The target is RNA 2',3'-cyclic phosphodiesterase from a Verrucomicrobiota bacterium.

Target sequence: MTKRLFVAIDLPESTRQLLASLDPHVRGVRWIDPAQMHLTLAFFDDVADDTELALREKLGAIKFGAFFLPVVGVGTFSAKGAPKIIWIGVGKAHPHLFQIYKRVQEAALAVGLEPELRPWHPHITIARCMPVAP

Starting minibinder sequence: MRRRVLLEDRLGNRLERVEFDDGRQALDIYAVEDYFDERTGRRKRRRRHVRLIAERDRDGDSGIVRVEDDEIEEEDIR

In silico complex, binder last:
Amino acid sequence: MTKRLFVAIDLPESTRQLLASLDPHVRGVRWIDPAQMHLTLAFFDDVADDTELALREKLGAIKFGAFFLPVVGVGTFSAKGAPKIIWIGVGKAHPHLFQIYKRVQEAALAVGLEPELRPWHPHITIARCMPVAP
Amino acid sequence: MRRRVLLEDRLGNRLERVEFDDGRQALDIYAVEDYFDERTGRRKRRRRHVRLIAERDRDGDSGIVRVEDDEIEEEDIR
Repeated sequence: MTKRLFVAIDLPESTRQLLASLDPHVRGVRWIDPAQMHLTLAFFDDVADDTELALREKLGAIKFGAFFLPVVGVGTFSAKGAPKIIWIGVGKAHPHLFQIYKRVQEAALAVGLEPELRPWHPHITIARCMPVAP
Repeated sequence: MRRRVLLEDRLGNRLERVEFDDGRQALDIYAVEDYFDERTGRRKRRRRHVRLIAERDRDGDSGIVRVEDDEIEEEDIR
């Protein structure tokens, strides 16, 4: 059996509270629960159970210290020509953040997962866009 | 038409709630992205405006009924 996995950094409570306060209360724009907000490092489809176990072991060996991430930037991510999410950026990429990202990619490659070839754009998803039902 | 700025940063990124006189709502997203253009070897700035338009009704059934999405300009910033 396979599953869908993601690797993410949790956000400080103050950051989650700030992002929650931005909710415009526009119908069809569903704000993310602040407890679910995170910064995604990697996303993998179709991961087998034994691959997941090996990945978790590799990820557990990654060490990093605390660092600061500014919350700067906003955008959307689209699918099929329509915006599906709204995200907040983290400004200039912090060197420690890129180091963590690189080690996550190395861990994925080591267990046979495909490397991400697209440029990484660190972001925090804050809302989902819900189209009107027909 | 009424507007309310929800977020604006020093780079010009902005979220803005809009309410039209007919009761429709919109969320305006003004995005500014600085990037390195490998083709020219220069740092550039891309600006994008996305408007998510929703109809407001008394039953609360409305969602996003129309999306307007424009990439406004690109400029060198080196």

Every structure and binding outcome here is a prediction, with no measurement behind it.

## Trial 1: L52R

Is the L52R variant predicted to be a stronger binder than its parent, the starting sequence, or a weaker one? A weaker one. The binder's L52, on strand 4, rests against target P83, while the arginine variant cannot be placed reliably on the target. A charged side chain probably suits this nonpolar contact poorly.

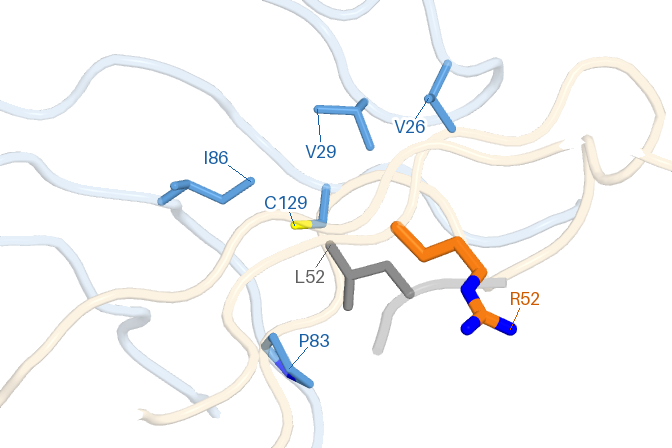
L52R overlaid on the parent's pose near target V26, V29, P83, I86 and C129, with the old side chain gray, the new one orange and target residues blue. Each close-up shows one of several predicted models, with close polar atoms joined by dashes; the discussion ignores those that don't recur across predictions.

## Trial 2: N13L

Does the prediction show a gain, a loss or no change from N13L? A large loss. The binder's N13, on strand 2, lies against target G73, and with leucine the docking becomes uncertain. Glycine offers little besides backbone, which may favor a polar neighbor like asparagine.

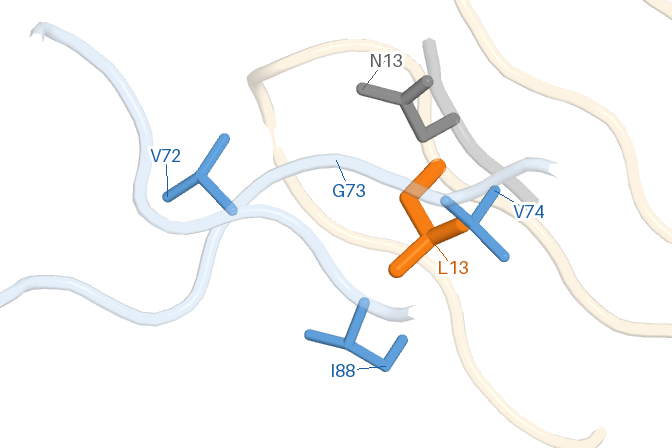
N13L overlaid on the parent's pose, with target V72, G73, V74 and I88.

## Trial 3: L27K

Is L27K a predicted upgrade? No, a steep downgrade. From strand 3, the binder's L27 touches target P24 and V29. No dependable pose emerges with lysine, plausibly because its charge would be buried among nonpolar groups.

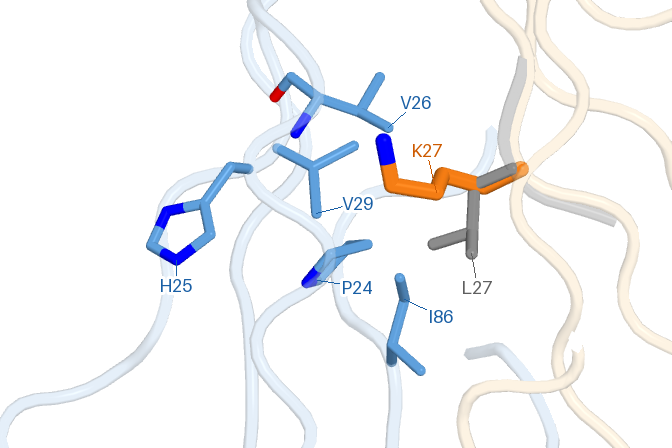
L27K overlaid on the parent's pose, with target P24, H25, V26, V29 and I86.

## Trial 4: R48A

Does R48A leave modelled binding better or worse than in the parent sequence? Worse. The binder's R48, on strand 4, only grazes target T76 and S78, yet the alanine variant has no trustworthy pose. Such light contacts do not readily explain the loss, and arginine stays.

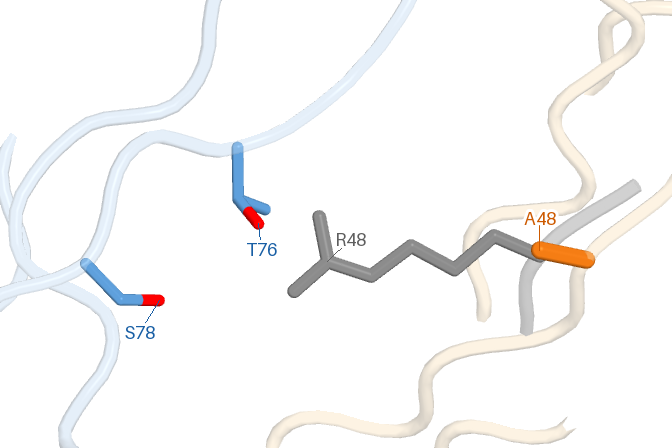
R48A beside target T76 and S78.

## Trial 5: I29M

Suppose I29M were present: would we expect a poorer binder? Yes, a poorer one. The binder's I29, on strand 3, nestles against target V74 and I86, while methionine leaves the placement in doubt. Both are hydrophobic, so shape may be what matters: isoleucine is stiffer, and its branching suits a strand.

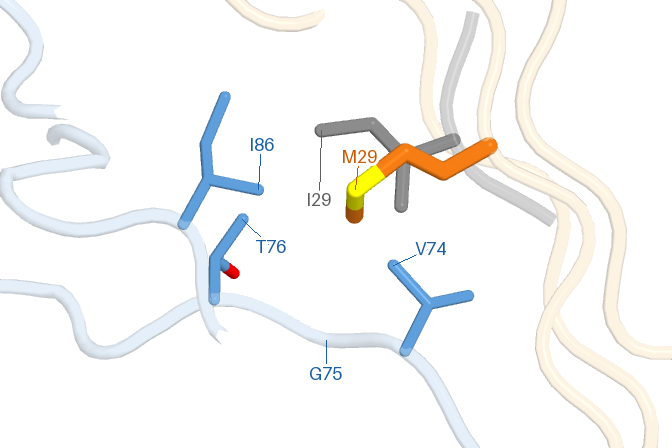
I29M with target V74, G75, T76 and I86.

## Trial 6: N13T

Is predicted binding up, down or flat after N13T? Sharply down. The asparagine that meets target G73 gives way to another small polar residue, yet the variant finds no convincing pose. Since leucine also fares badly, polarity alone seems insufficient, and asparagine's particular shape or amide group may be needed.

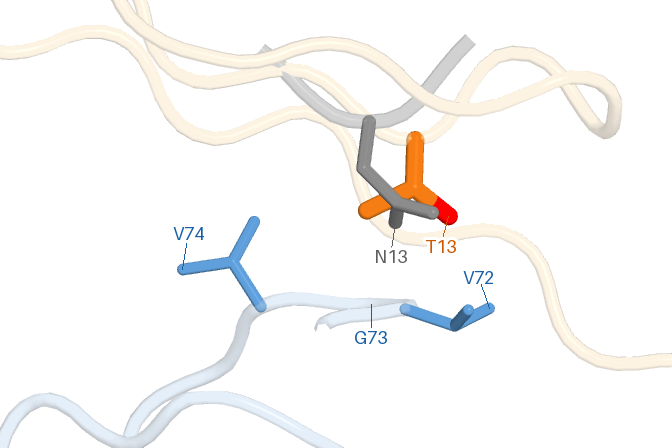
N13T with target V72, G73 and V74.

## Trial 7: D9V

Which better describes the modelled D9V variant, stronger than the parent sequence or weaker? Much weaker. The binder's D9, on strand 1, touches target V72 and hydrogen-bonds to the backbone of G73. Valine's side chain cannot make that bond, which may be why its pose is unresolved. The starting sequence remains the parent.

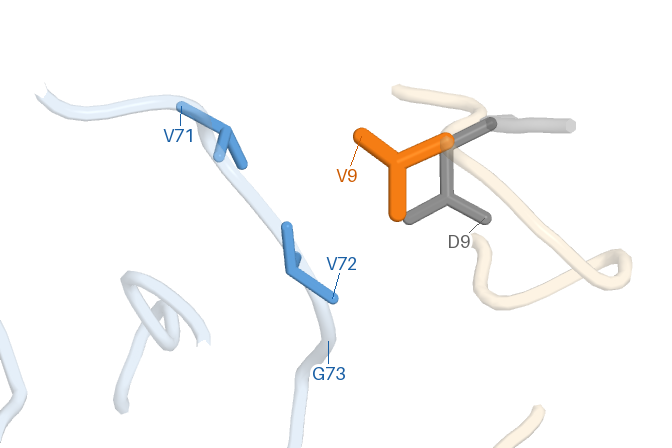
D9V with target V71, V72 and G73.

## Trial 8: R17Y

Gain, loss or no change in computed binding from R17Y? A gain, and the variant becomes the parent sequence. The binder's R17, on strand 2, contacts target P24 and V26 and hydrogen-bonds to the P24 backbone. Tyrosine gives up the bond but keeps both contacts, and its flat ring probably fits these nonpolar residues better.

The surroundings shift too. Binder Q25 gains a hydrogen bond to the backbone of target H25, binder L27 trades target P24 for V26, and binder I29 trades target I86 for G75. Binder D9 loses its touch on target V72.

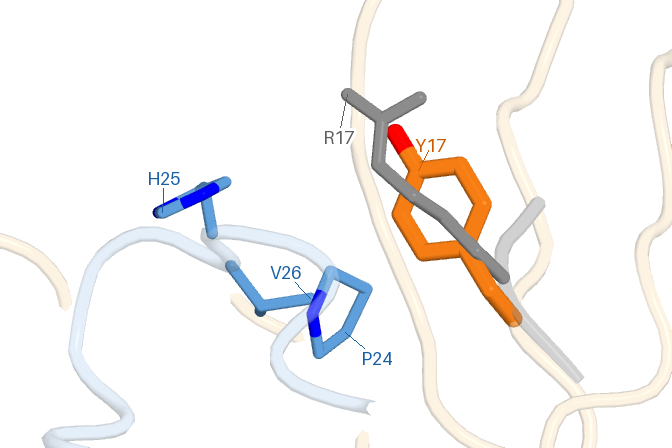
R17Y with target P24, H25 and V26.

## Trial 9: E55R

Does the model make E55R an upgrade? Yes, and it joins R17Y in the parent sequence. Neither glutamate nor arginine at this strand 4 position of the binder keeps a steady hold on the target, so contacts do not explain the result. The charge reversal might act through longer-range electrostatics or the binder's own fold.

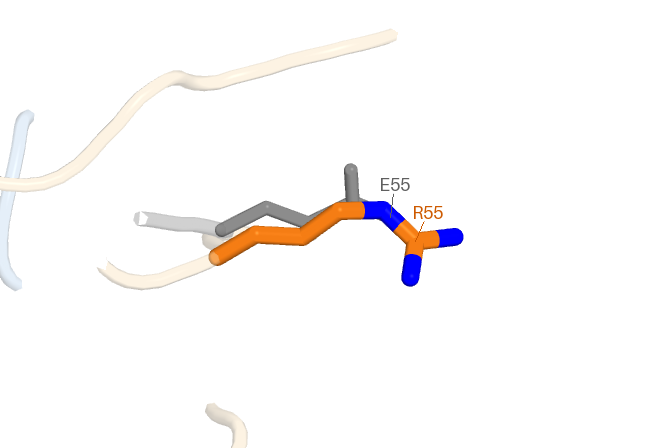
E55R, with no target residue close enough to be drawn.

## Trial 10: S62Y

With S62Y, is the binder expected to hold the target better or worse than the parent sequence does? Better, so this substitution is also carried forward. In the parent, S62 on strand 5 only brushes target R27. Tyrosine settles against it, and an aromatic ring is a plausible partner for arginine's long chain and flat, charged tip.

Target R27 also gains a hydrogen bond from the backbone of binder G23 and a contact with binder Q25. Binder I64 reaches target P83, while binder L27 lets go of target V29.

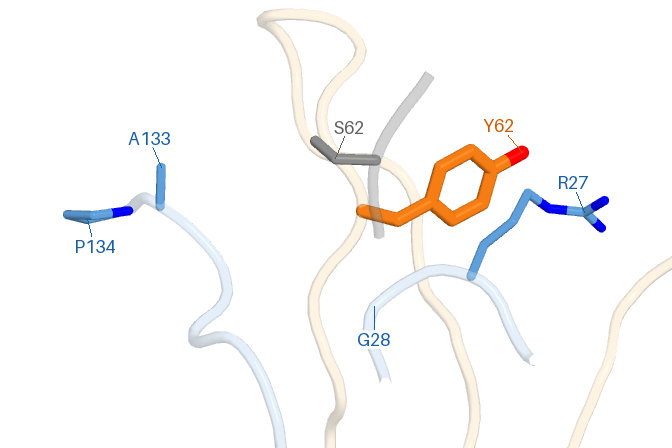
S62Y with target R27, G28, A133 and P134.

## Trial 11: L11F

Would L11F make this a poorer binder in the prediction? No, about as good as before, and the parent keeps leucine. From a binder loop, either side chain leans on target V72. The larger ring finds no new partner, which suggests that extra bulk has little to offer here.

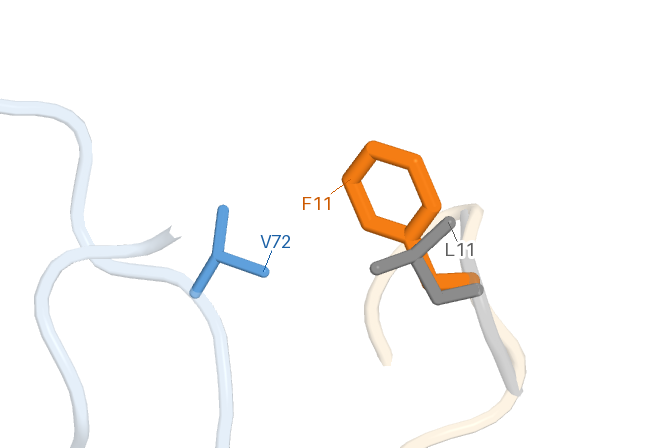
L11F beside target V72.

## Trial 12: N13L

Up, down or flat: predicted binding after N13L, now added to the parent carrying R17Y, E55R and S62Y? Far down. Binder N13 sits against target G73, but the variant docks differently, with leucine beside target G28 and V29. The accumulated substitutions do not rescue it, supporting the idea that asparagine helps set the binder's position.

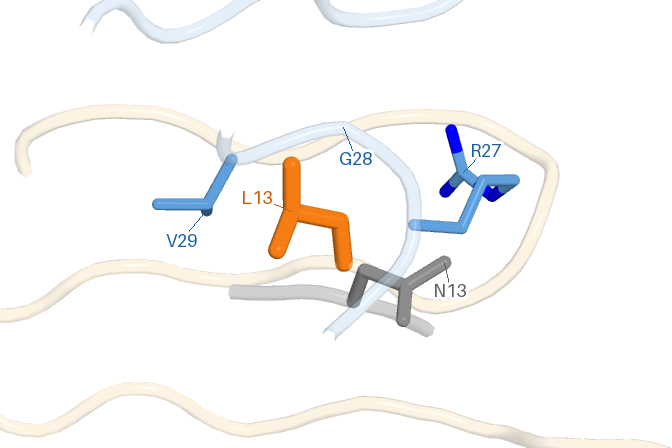
N13L with the parent binder overlaid on the variant's pose, showing target R27, G28 and V29.

## Trial 13: A31M

Should we expect the A31M variant to bind more strongly than the parent sequence, or more weakly? Neither; it comes out about equal, and alanine stays. The binder's A31, on strand 3, skims target V74, whereas methionine extends to G75. That contact may be too shallow to repay the cost of ordering a flexible side chain.

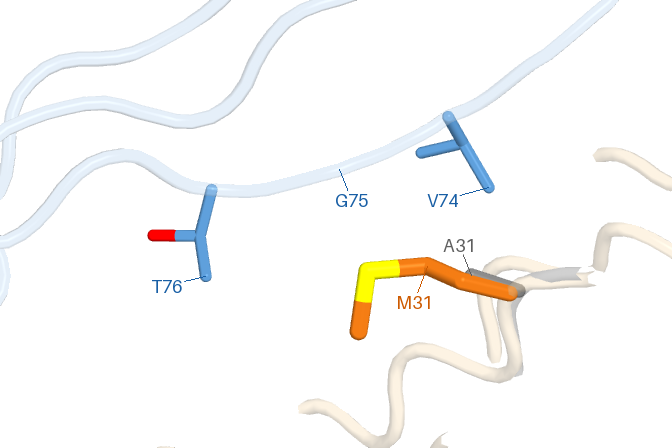
A31M with target V74, G75 and T76.

## Trial 14: I64V

Does I64V bring a predicted gain, a loss or no change? Essentially no change, so isoleucine is retained. The binder's I64, on strand 5, contacts target G28, V29, P83 and C129 and forms a backbone-to-backbone hydrogen bond with M130. The shorter valine keeps all of this except V29, which binder L27 picks up, perhaps in compensation. Binder Q25 also stops leaning on target R27.

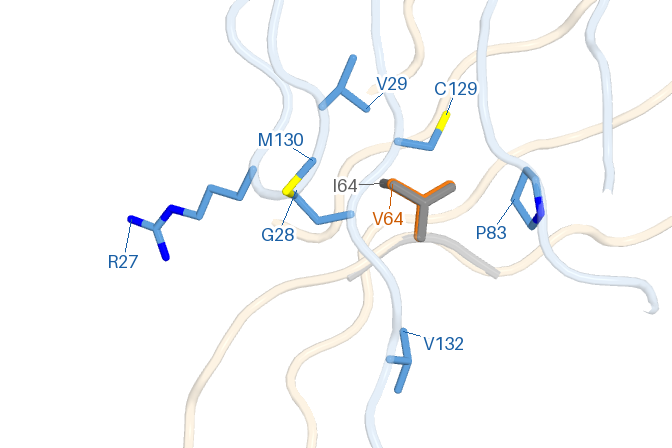
I64V with target R27, G28, V29, P83, C129, M130 and V132.

## Trial 15: Y62A

Is Y62A an upgrade in modelled binding? No, a major downgrade, and tyrosine stays. The binder's Y62 lies against target R27, which alanine scarcely reaches, and the hydrogen bond from binder R66 to target S78 disappears too. With serine and alanine both trailing tyrosine, a large side chain against R27 looks valuable.

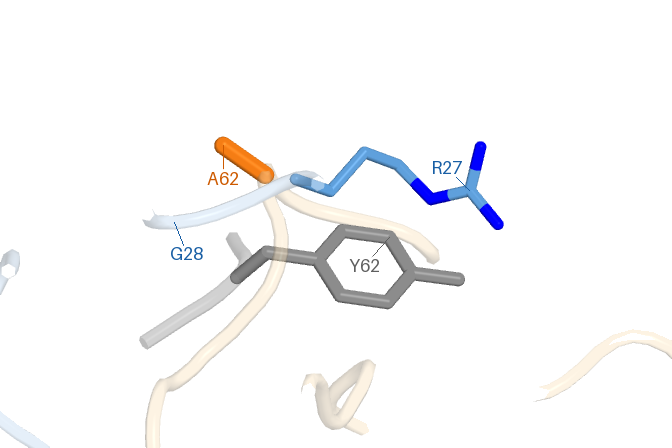
Y62A with target R27 and G28.

## Trial 16: V50I

Does V50I leave predicted binding better or worse than in the parent sequence? Neither; it looks about equal, and valine is kept. The binder's V50, on strand 4, makes only glancing contact with target T76. Isoleucine closes the gap, but a little more hydrocarbon against a partly polar threonine apparently adds little.

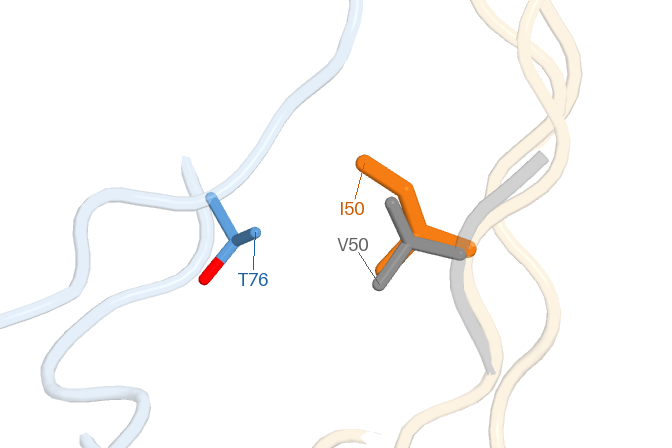
V50I beside target T76.

## What this target wants from a binder

The best design carries R17Y, E55R and S62Y. It is predicted to bind far better than the starting sequence, with a confidently modelled interface.

Final sequence: MRRRVLLEDRLGNRLEYVEFDDGRQALDIYAVEDYFDERTGRRKRRRRHVRLIARRDRDGDYGIVRVEDDEIEEEDIR

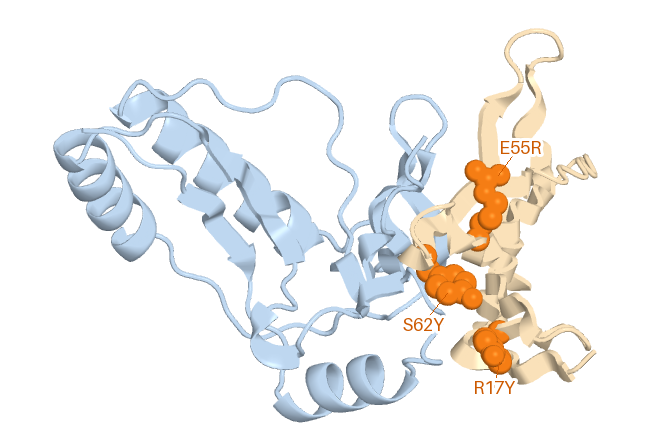
The whole final complex, with the target pale blue, the binder pale orange and the side chains that differ from the start as orange spheres.

The predictions favor tyrosine at two binder positions along the target's loop from P24 to G28: position 17 against P24 and V26, and position 62 against R27. Binder G23 and Q25 add hydrogen bonds to the same loop.

They also favor hydrophobic side chains on the binder's middle strands: L27 against target V26, I29 against target V74 through T76, and L52 against target P83 and I86. Binder position 64 accepts isoleucine or valine, pairing its backbone with target M130. Beside target G73, the preference is for the binder's polar D9 and N13. Arginine is favored over alanine at binder position 48 and over glutamate at 55, for reasons the contacts leave open.

The models argue against a positive charge at binder position 27 or 52, methionine at 29, valine at 9, leucine or threonine at 13, and a small side chain at 62. The larger hydrophobic residues tried at 11, 31 and 50 are tolerated but bring no clear predicted benefit.